# Editing a minibinder against a maleylpyruvate isomerase domain protein

The target is a mycothiol-dependent maleylpyruvate isomerase metal-binding domain-containing protein from the Nitrospinae/Tectomicrobia group.

Target sequence: MQEDHPVWREDCLSRIPLVQSETSRLSALWRGLSDEEWDRDTFCPGWTAATAISHVTTGGAFYHNTVRRALDGLPPEPPYGGDAKEFWAIRKVKGEELMALPRAEMMDIFDSTSADLQESLERITEADLDKPGYHPRGLTNLKAWIGMRLVELVVHDWDVRFEKESPCAVVPQGAEGMLVFIPDTLARLFNVRDKQPFEGRFHFRSTAPGRGWTLEVAGEEASVSAEVSGDYDAVIETDAEAHLLLPYGRLKREEAEKDGRLRVEGDVSAAGRLLGVVYCKY

Starting binder sequence: DEEAEQSLLNYLFRLIEYEDFSIEEAYEIFKIVMPDDPLTLEEFEKRYEEKYGDGSDLPPAQRRQQRLF

Structure prediction before any mutation:
Amino acid sequence: MQEDHPVWREDCLSRIPLVQSETSRLSALWRGLSDEEWDRDTFCPGWTAATAISHVTTGGAFYHNTVRRALDGLPPEPPYGGDAKEFWAIRKVKGEELMALPRAEMMDIFDSTSADLQESLERITEADLDKPGYHPRGLTNLKAWIGMRLVELVVHDWDVRFEKESPCAVVPQGAEGMLVFIPDTLARLFNVRDKQPFEGRFHFRSTAPGRGWTLEVAGEEASVSAEVSGDYDAVIETDAEAHLLLPYGRLKREEAEKDGRLRVEGDVSAAGRLLGVVYCKY
Amino acid sequence: DEEAEQSLLNYLFRLIEYEDFSIEEAYEIFKIVMPDDPLTLEEFEKRYEEKYGDGSDLPPAQRRQQRLF
Repeated sequence: MQEDHPVWREDCLSRIPLVQSETSRLSALWRGLSDEEWDRDTFCPGWTAATAISHVTTGGAFYHNTVRRALDGLPPEPPYGGDAKEFWAIRKVKGEELMALPRAEMMDIFDSTSADLQESLERITEADLDKPGYHPRGLTNLKAWIGMRLVELVVHDWDVRFEKESPCAVVPQGAEGMLVFIPDTLARLFNVRDKQPFEGRFHFRSTAPGRGWTLEVAGEEASVSAEVSGDYDAVIETDAEAHLLLPYGRLKREEAEKDGRLRVEGDVSAAGRLLGVVYCKY
Repeated sequence: DEEAEQSLLNYLFRLIEYEDFSIEEAYEIFKIVMPDDPLTLEEFEKRYEEKYGDGSDLPPAQRRQQRLF
């Protein structure tokens, strides 16, 4: 049987409707927050729910511009001009402008910019997935942009609920939905982060839903493949939620291993070198 | 104005923690947003370490692996 190609391209396309349904769900939930909940701290220190929502809202316009330009065959240019430092500075200012608005107006902007983004995402075909889009950390492809919007919704939903739910869980459809993007996410994180070069071949497995992929490190670069065959230096196995929360720093590796949730088998030292780079940060 | 400074610091510390920015990169953004603020790089780093530091000499990436909420 032919997989449609490495890293589950058709499955990633199938997540575009999930971006829409999570957008709709969060619009309703966030509009329904009390004033106290709106100003309550999130998982991210110093961020209230309002802060997280404003950040997601600025992302909608940015992501729409990036996706639309790639689809229209335009150069991948920074949306605000300038370099990456100016991008983040301007995004902060835009977030502050949103937070100065009445809540209902910010949520209207969240809805309208998310609708624009959804329209652009729905134009993406298999042939478009490798087209480049601007990101302040380097160009990336439209396949990744689908996942980056989904993770923004899913993880910041978790962040907003963190102080009022114990235990706090990623919504199941979000964890399952994000899994297909994790291989590319891990490779990207390895490629952009500081590290000592090494060689290694790793088998990642998810226990629910059952999926596996290969991550190969060649010096300073990592690549991923849906092919799961041959010899591996180590196997890294956990569930879909942990595969999401670990690289985004919401779950600590030590705790996940201690609880038996994250299993590392084989050359544990080699796995440690990899996970010290791709499991964030930290 | 002191409240605005702290809001920007919190935003930038998130970039270090979750978007893989270096302390120096984040400080450059601070200078872009608040160019007249006298906070130095050394003071910026000290405030970052006070919030996220565990008292070790580990780089931010390794300290983040130990972080818990």

Every structure here is a computed model of target and binder together, and every binding outcome is a prediction, not a measurement.

## 1. R14W

Arg14, in the binder's first helix, rests against the target's Trp47 and near its positively charged Arg250. How does R14W look for binding?

Very promising: predicted binding improves greatly, and this candidate becomes the template, the design on which further edits are made. Trp14 keeps the Trp47 contact and adds the target's Cys44 and His55, while binder Leu8 eases away from target Lys92. The broad, neutral ring probably fills this site better while also removing a charge repulsion.

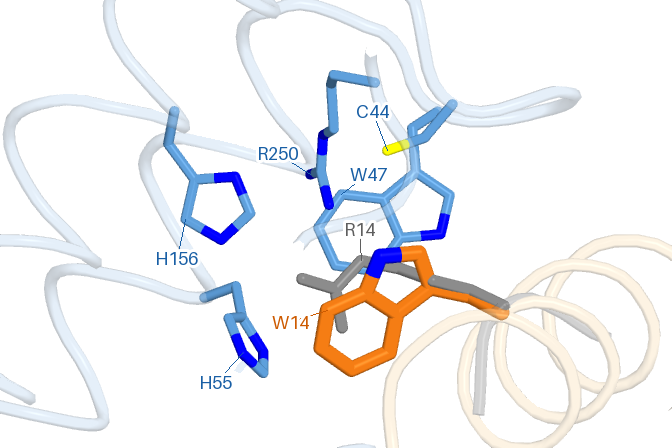
R14W beside target Cys44, Trp47, His55, His156 and Arg250, with the old side chain gray, the new one orange and target residues blue. Each close-up shows one of several predicted models, with close polar atoms joined by dashes; a bond that most other predictions lack is treated as absent in the text.

## 2. I16M

Ile16 sits in the same helix but makes no lasting contact with the target. Could you tell me whether I16M tends to improve or spoil binding?

It seems to do neither in the prediction, so the template stands. Met16 also finds no steady partner, though the binder shifts and its Arg64 leaves target Lys281. Exchanging hydrophobic side chains away from the interface apparently matters little here.

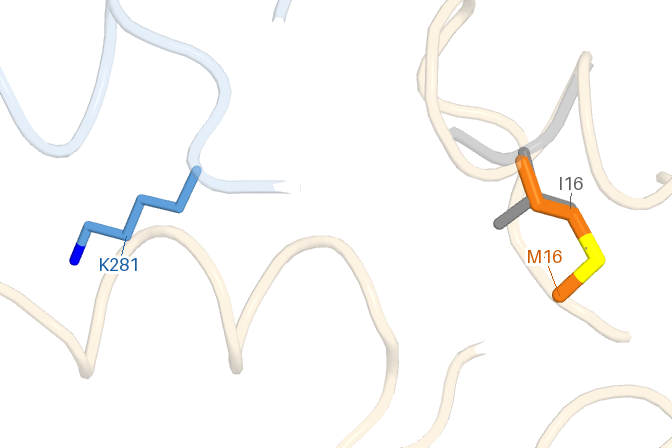
I16M, shown with target Lys281.

## 3. E28W

Glu28, in the binder's second helix, lies against target Lys85 and forms a salt bridge with it. If you tried E28W, what would you anticipate?

A steep decline in predicted binding, and the edit is discarded. The binder can no longer be placed reliably on the target. Tryptophan cannot form the salt bridge, and its bulk may also crowd the lysine.

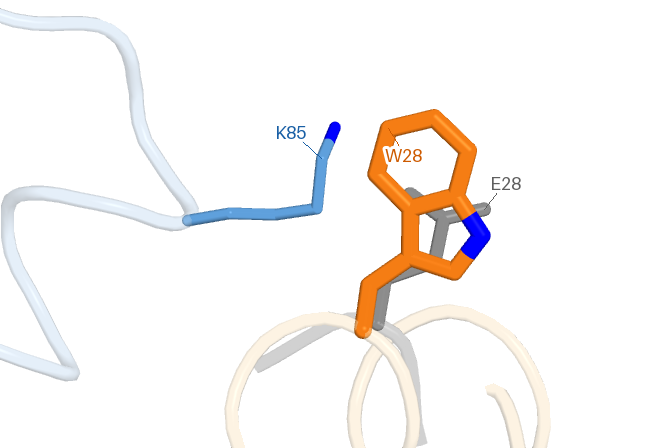
E28W, shown with target Lys85.

## 4. A61E

Ala61 lies in the binder's tail, without a steady target contact. Would you keep A61E or drop it?

Either way, predicted binding hardly moves, and the template retains alanine. Glu61 comes near the target's Asp194, another negative charge. A flexible tail can perhaps accommodate that mismatch at little cost.

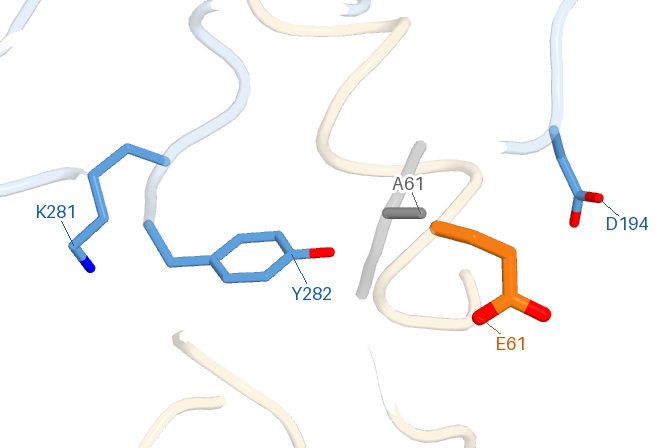
A61E, shown with target Asp194, Lys281 and Tyr282.

## 5. L8E

Consider Leu8, in the first helix, which only grazes target Lys92 in the template. Does L8E raise, lower or preserve binding?

It lowers predicted binding sharply, leaving no dependable binding geometry, and is set aside. The loss of so light a contact does not explain this, especially as glutamate might have paired with the lysine. Leucine may help hold the binder's own helices together.

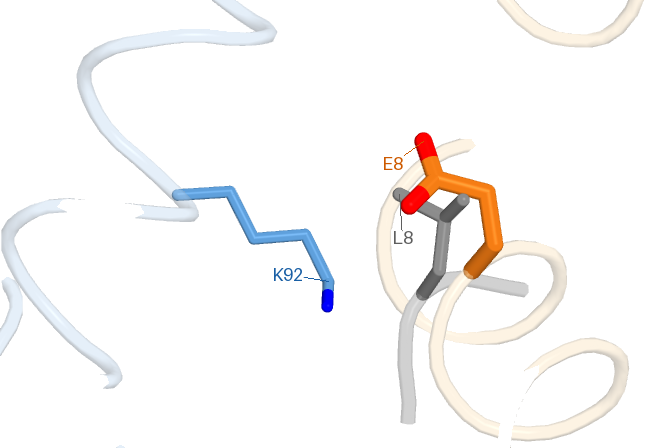
L8E, shown with target Lys92.

## 6. Y11S

Tyr11, in the first helix, lies against target Trp88 and Lys92 and hydrogen-bonds to the backbone of Trp88. Would you call Y11S a gain, a loss or neutral?

A large predicted loss, so tyrosine stays. The model finds no convincing placement for this candidate. Serine also has a hydroxyl, but is probably too short to reach that backbone, and it lacks the ring that covers the neighboring side chains.

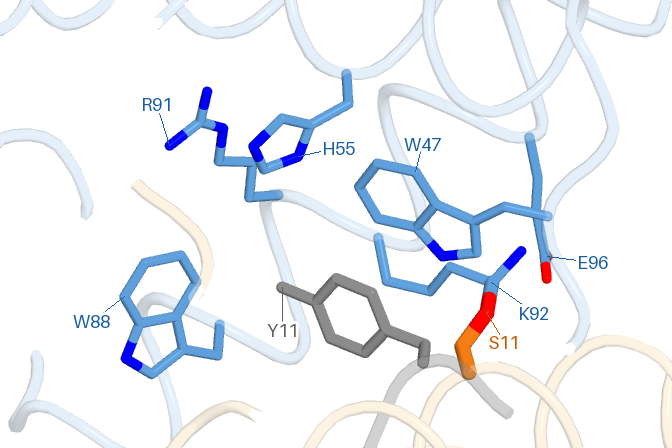
Y11S, shown with target Trp47, His55, Trp88, Arg91, Lys92 and Glu96.

## 7. W14N

The template's Trp14 nestles against target Cys44, Trp47 and His55. How does W14N look for binding?

Poor: predicted binding deteriorates, and tryptophan is retained. Asn14 merely brushes target Cys44, Pro45 and Trp47. Elsewhere, binder Leu8 regains its contact with Lys92, while binder Glu19 loses a salt bridge to target Arg137. Asparagine is neutral too, so tryptophan's advantage seems to involve its large surface as well as its lack of charge.

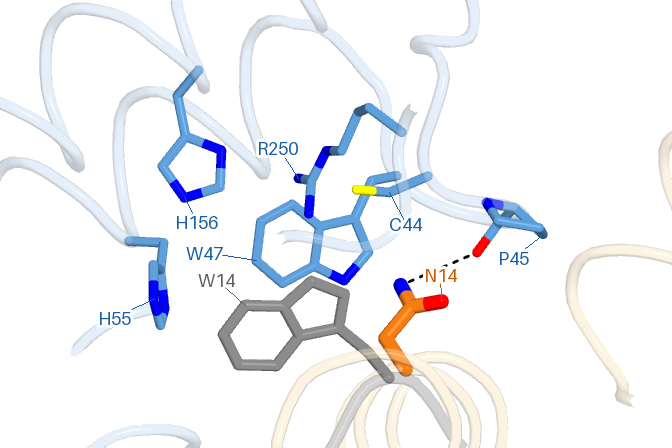
W14N, shown with target Cys44, Pro45, Trp47, His55, His156 and Arg250.

## 8. E28D/K51R/A61G

Binder Glu28 pairs with target Lys85, Lys51 in the third helix skims target Pro45, and Ala61 in the tail has no steady partner. Can you say whether E28D/K51R/A61G tends to improve or spoil binding?

It tends to improve predicted binding, and all three edits enter the template. Asp28 preserves both the contact and the salt bridge with Lys85, Arg51 still only skims Pro45, and Gly61 remains free. The binder shifts, with its Arg64 and Leu68 leaving target Lys281 and Gly276, respectively.

These contacts do not explain the gain, and no single edit can claim it. Still, aspartate is tolerated where tryptophan was not, which suggests that position 28 suits an acidic side chain.

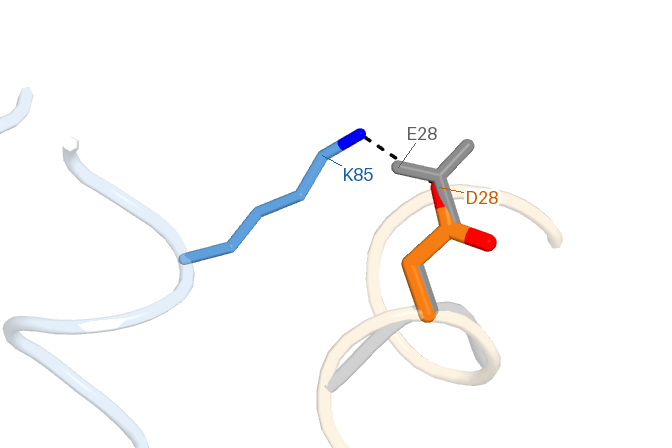
E28D, shown with target Lys85.

## 9. L8G/I32V/D57E

Binder Leu8 lightly touches target Lys92. Ile32, in the second helix, leans on target Lys85, Glu86 and Ala89, while Asp57 in the tail makes no regular contact. What would you anticipate from L8G/I32V/D57E?

A severe decline in predicted binding, with no trustworthy arrangement of the complex, so none of these edits is kept. Glycine removes a side chain and tends to loosen helices, while valine shortens a hydrophobic contact. The earlier L8E result makes position 8 a suspect, but the three effects cannot be separated.

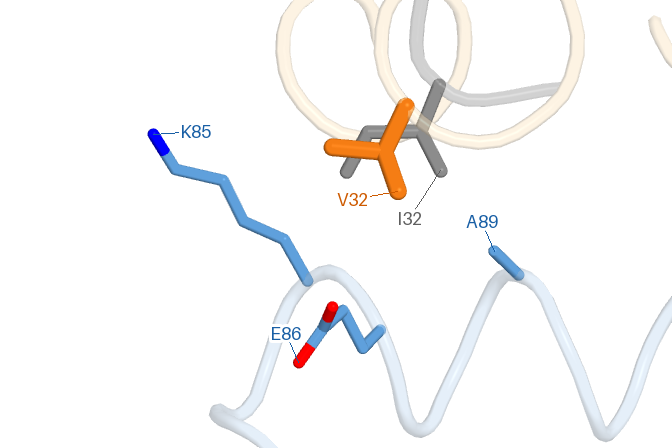
I32V, shown with target Lys85, Glu86 and Ala89.

## 10. I29D

Ile29, in the second helix, sits against target Lys85 and Ala89. Would you keep I29D or drop it?

Drop it: predicted binding suffers badly, and the binder's position becomes uncertain. Although a lysine is nearby, this site probably calls for nonpolar contact with its hydrocarbon stem and with the alanine. Burying a carboxylate there would be costly. Aspartate can thus suit one position and not the very next.

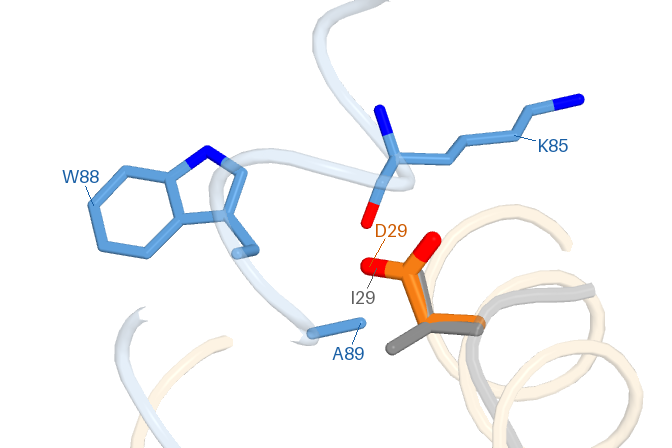
I29D, with the variant laid onto the earlier design's pose, beside target Lys85, Trp88 and Ala89.

## 11. F21L

Consider Phe21, in the loop between the binder's first two helices, where it touches target Trp88. Does F21L raise, lower or preserve binding?

It raises predicted binding, and the edit joins the template. Leu21 touches the same tryptophan, so the contacts alone leave the gain unexplained. The smaller, branched side chain may fit more comfortably while keeping the site hydrophobic.

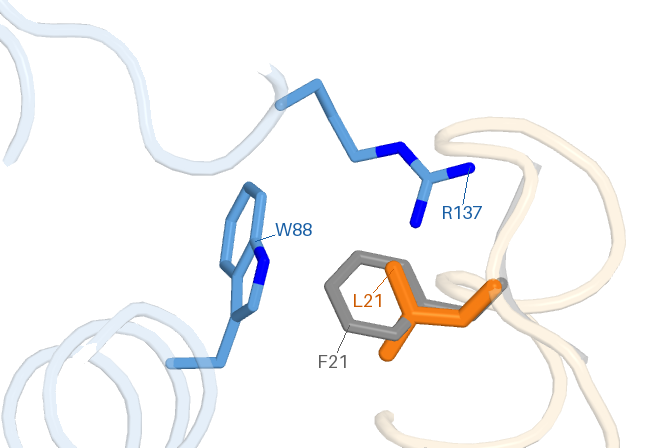
F21L, shown with target Trp88 and Arg137.

## 12. E17Q

Glu17, late in the first helix, makes glancing contact with target Tyr282. Is E17Q a gain, a loss or neutral?

Neutral, by prediction, so glutamate stays. Gln17 settles more fully against Tyr282, yet this brings no evident benefit. The negative charge at this position appears to be dispensable.

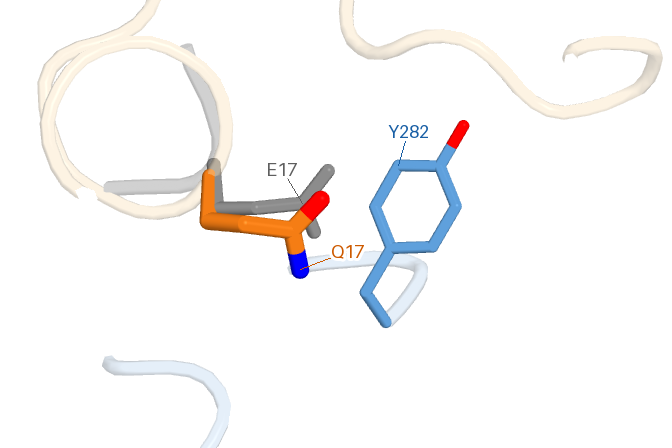
E17Q, shown with target Tyr282.

## 13. E49D

Glu49, in the third helix, has no persistent contact with the target. How does E49D look for binding?

Unremarkable: predicted binding is about the same, and the template is unchanged. The binder shifts, but Asp49 likewise stays clear of the target. Shortening a side chain while keeping its charge probably has little effect this far from the interface.

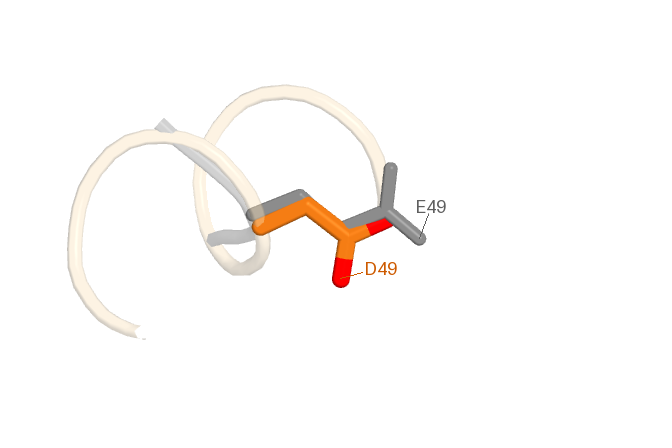
E49D, with no target residue close enough to be drawn.

## 14. L39M

Leu39 lies in the loop before the third helix and does not regularly meet the target. Could you tell me whether L39M tends to improve or spoil binding?

It seems to do neither in the model, and is not carried forward. Met39 stays off the target, while the binder shifts and its Arg64 meets target Phe43 and Pro45. That tail contacts come and go without a change in outcome suggests they contribute little.

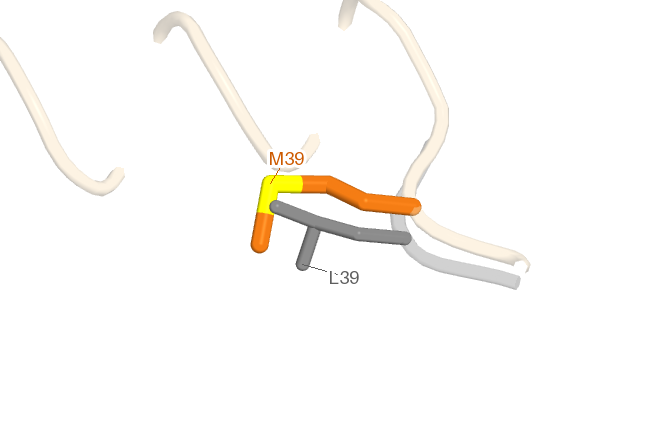
L39M, with no target residue near enough to appear.

## 15. D20I

Asp20, in the loop after the first helix, rests against target Arg193 and forms a salt bridge with it. If you tried D20I, what would you anticipate?

A sharp decline in predicted binding, so aspartate remains. No well-defined complex emerges. Isoleucine cannot balance the arginine's charge, and its branched side chain may also suit this short loop poorly.

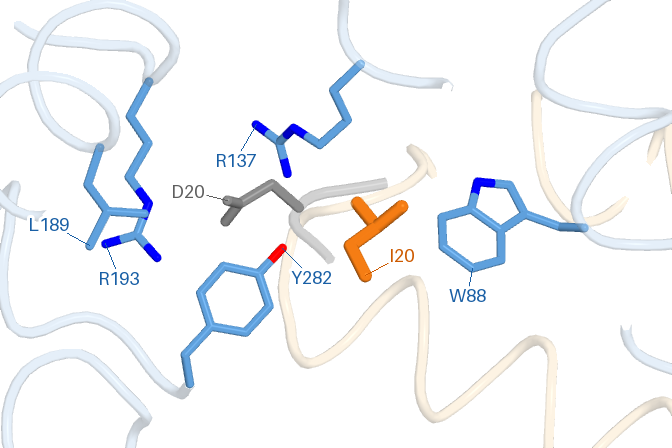
D20I, shown with target Trp88, Arg137, Leu189, Arg193 and Tyr282.

## 16. Y11V/R64S/Q65S

Binder Tyr11 contacts target Trp88 and Lys92 and hydrogen-bonds to the Trp88 backbone, while Arg64 and Gln65 in the tail have no steady partners in the template. Would you keep Y11V/R64S/Q65S or drop it?

Drop it: predicted binding suffers greatly, and the binder has no reliable placement. Valine is hydrophobic but offers neither tyrosine's reach nor its hydroxyl. Given the Y11S result, position 11 is the likeliest cause, although the tail edits cannot be ruled out.

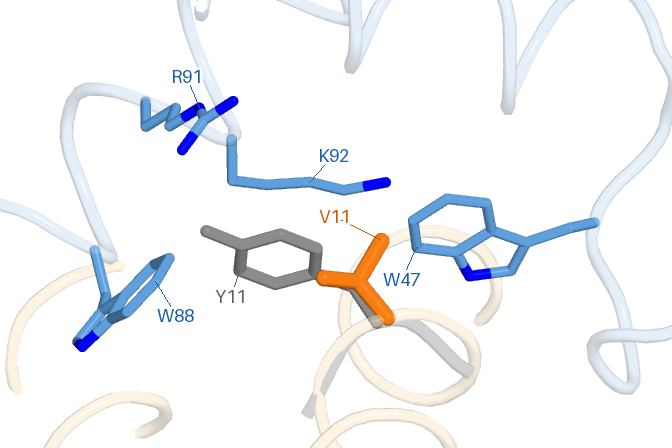
Y11V, with the variant laid onto the earlier design's pose, beside target Trp47, Trp88, Arg91 and Lys92.

## What does this target want from a binder?

The best design is candidate 11, carrying R14W/F21L/E28D/K51R/A61G. It is predicted to bind far better than the starting design, and its interface is modelled with confidence.

Final binder sequence: DEEAEQSLLNYLFWLIEYEDLSIEEAYDIFKIVMPDDPLTLEEFEKRYEERYGDGSDLPPGQRRQQRLF

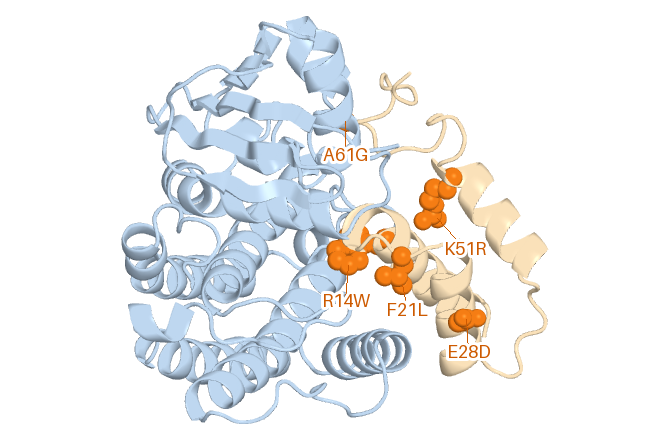
The whole final complex, with the target pale blue, the binder pale orange and the side chains that differ from the start as orange spheres.

The predictions favor a largely nonpolar binder face against the target helix bearing Lys85, Trp88, Ala89 and Lys92. On the binder, that means tyrosine at 11 for its ring and hydrogen bond, leucine over phenylalanine at 21, and a hydrophobic side chain such as isoleucine at 29. Leucine at 8 also appears important, despite its modest contact. Binder Leu15, Ile32 and Val33 extend this face, and Ser7 hydrogen-bonds to target Lys92 and Glu96, though none of these was tested alone.

Beside this face, the predictions favor a large aromatic side chain at binder position 14, with tryptophan meeting target Cys44, Trp47 and His55. They also favor acidic residues at 20 and 28, paired with target Arg193 and Lys85, respectively.

They weigh against shrinking Tyr11 or Trp14, placing a positive charge near target Arg250, putting acids at binder positions 8 or 29, and trading either salt bridge for hydrophobic bulk. The single edits tried at 16, 17, 39, 49 and 61 make little predicted difference.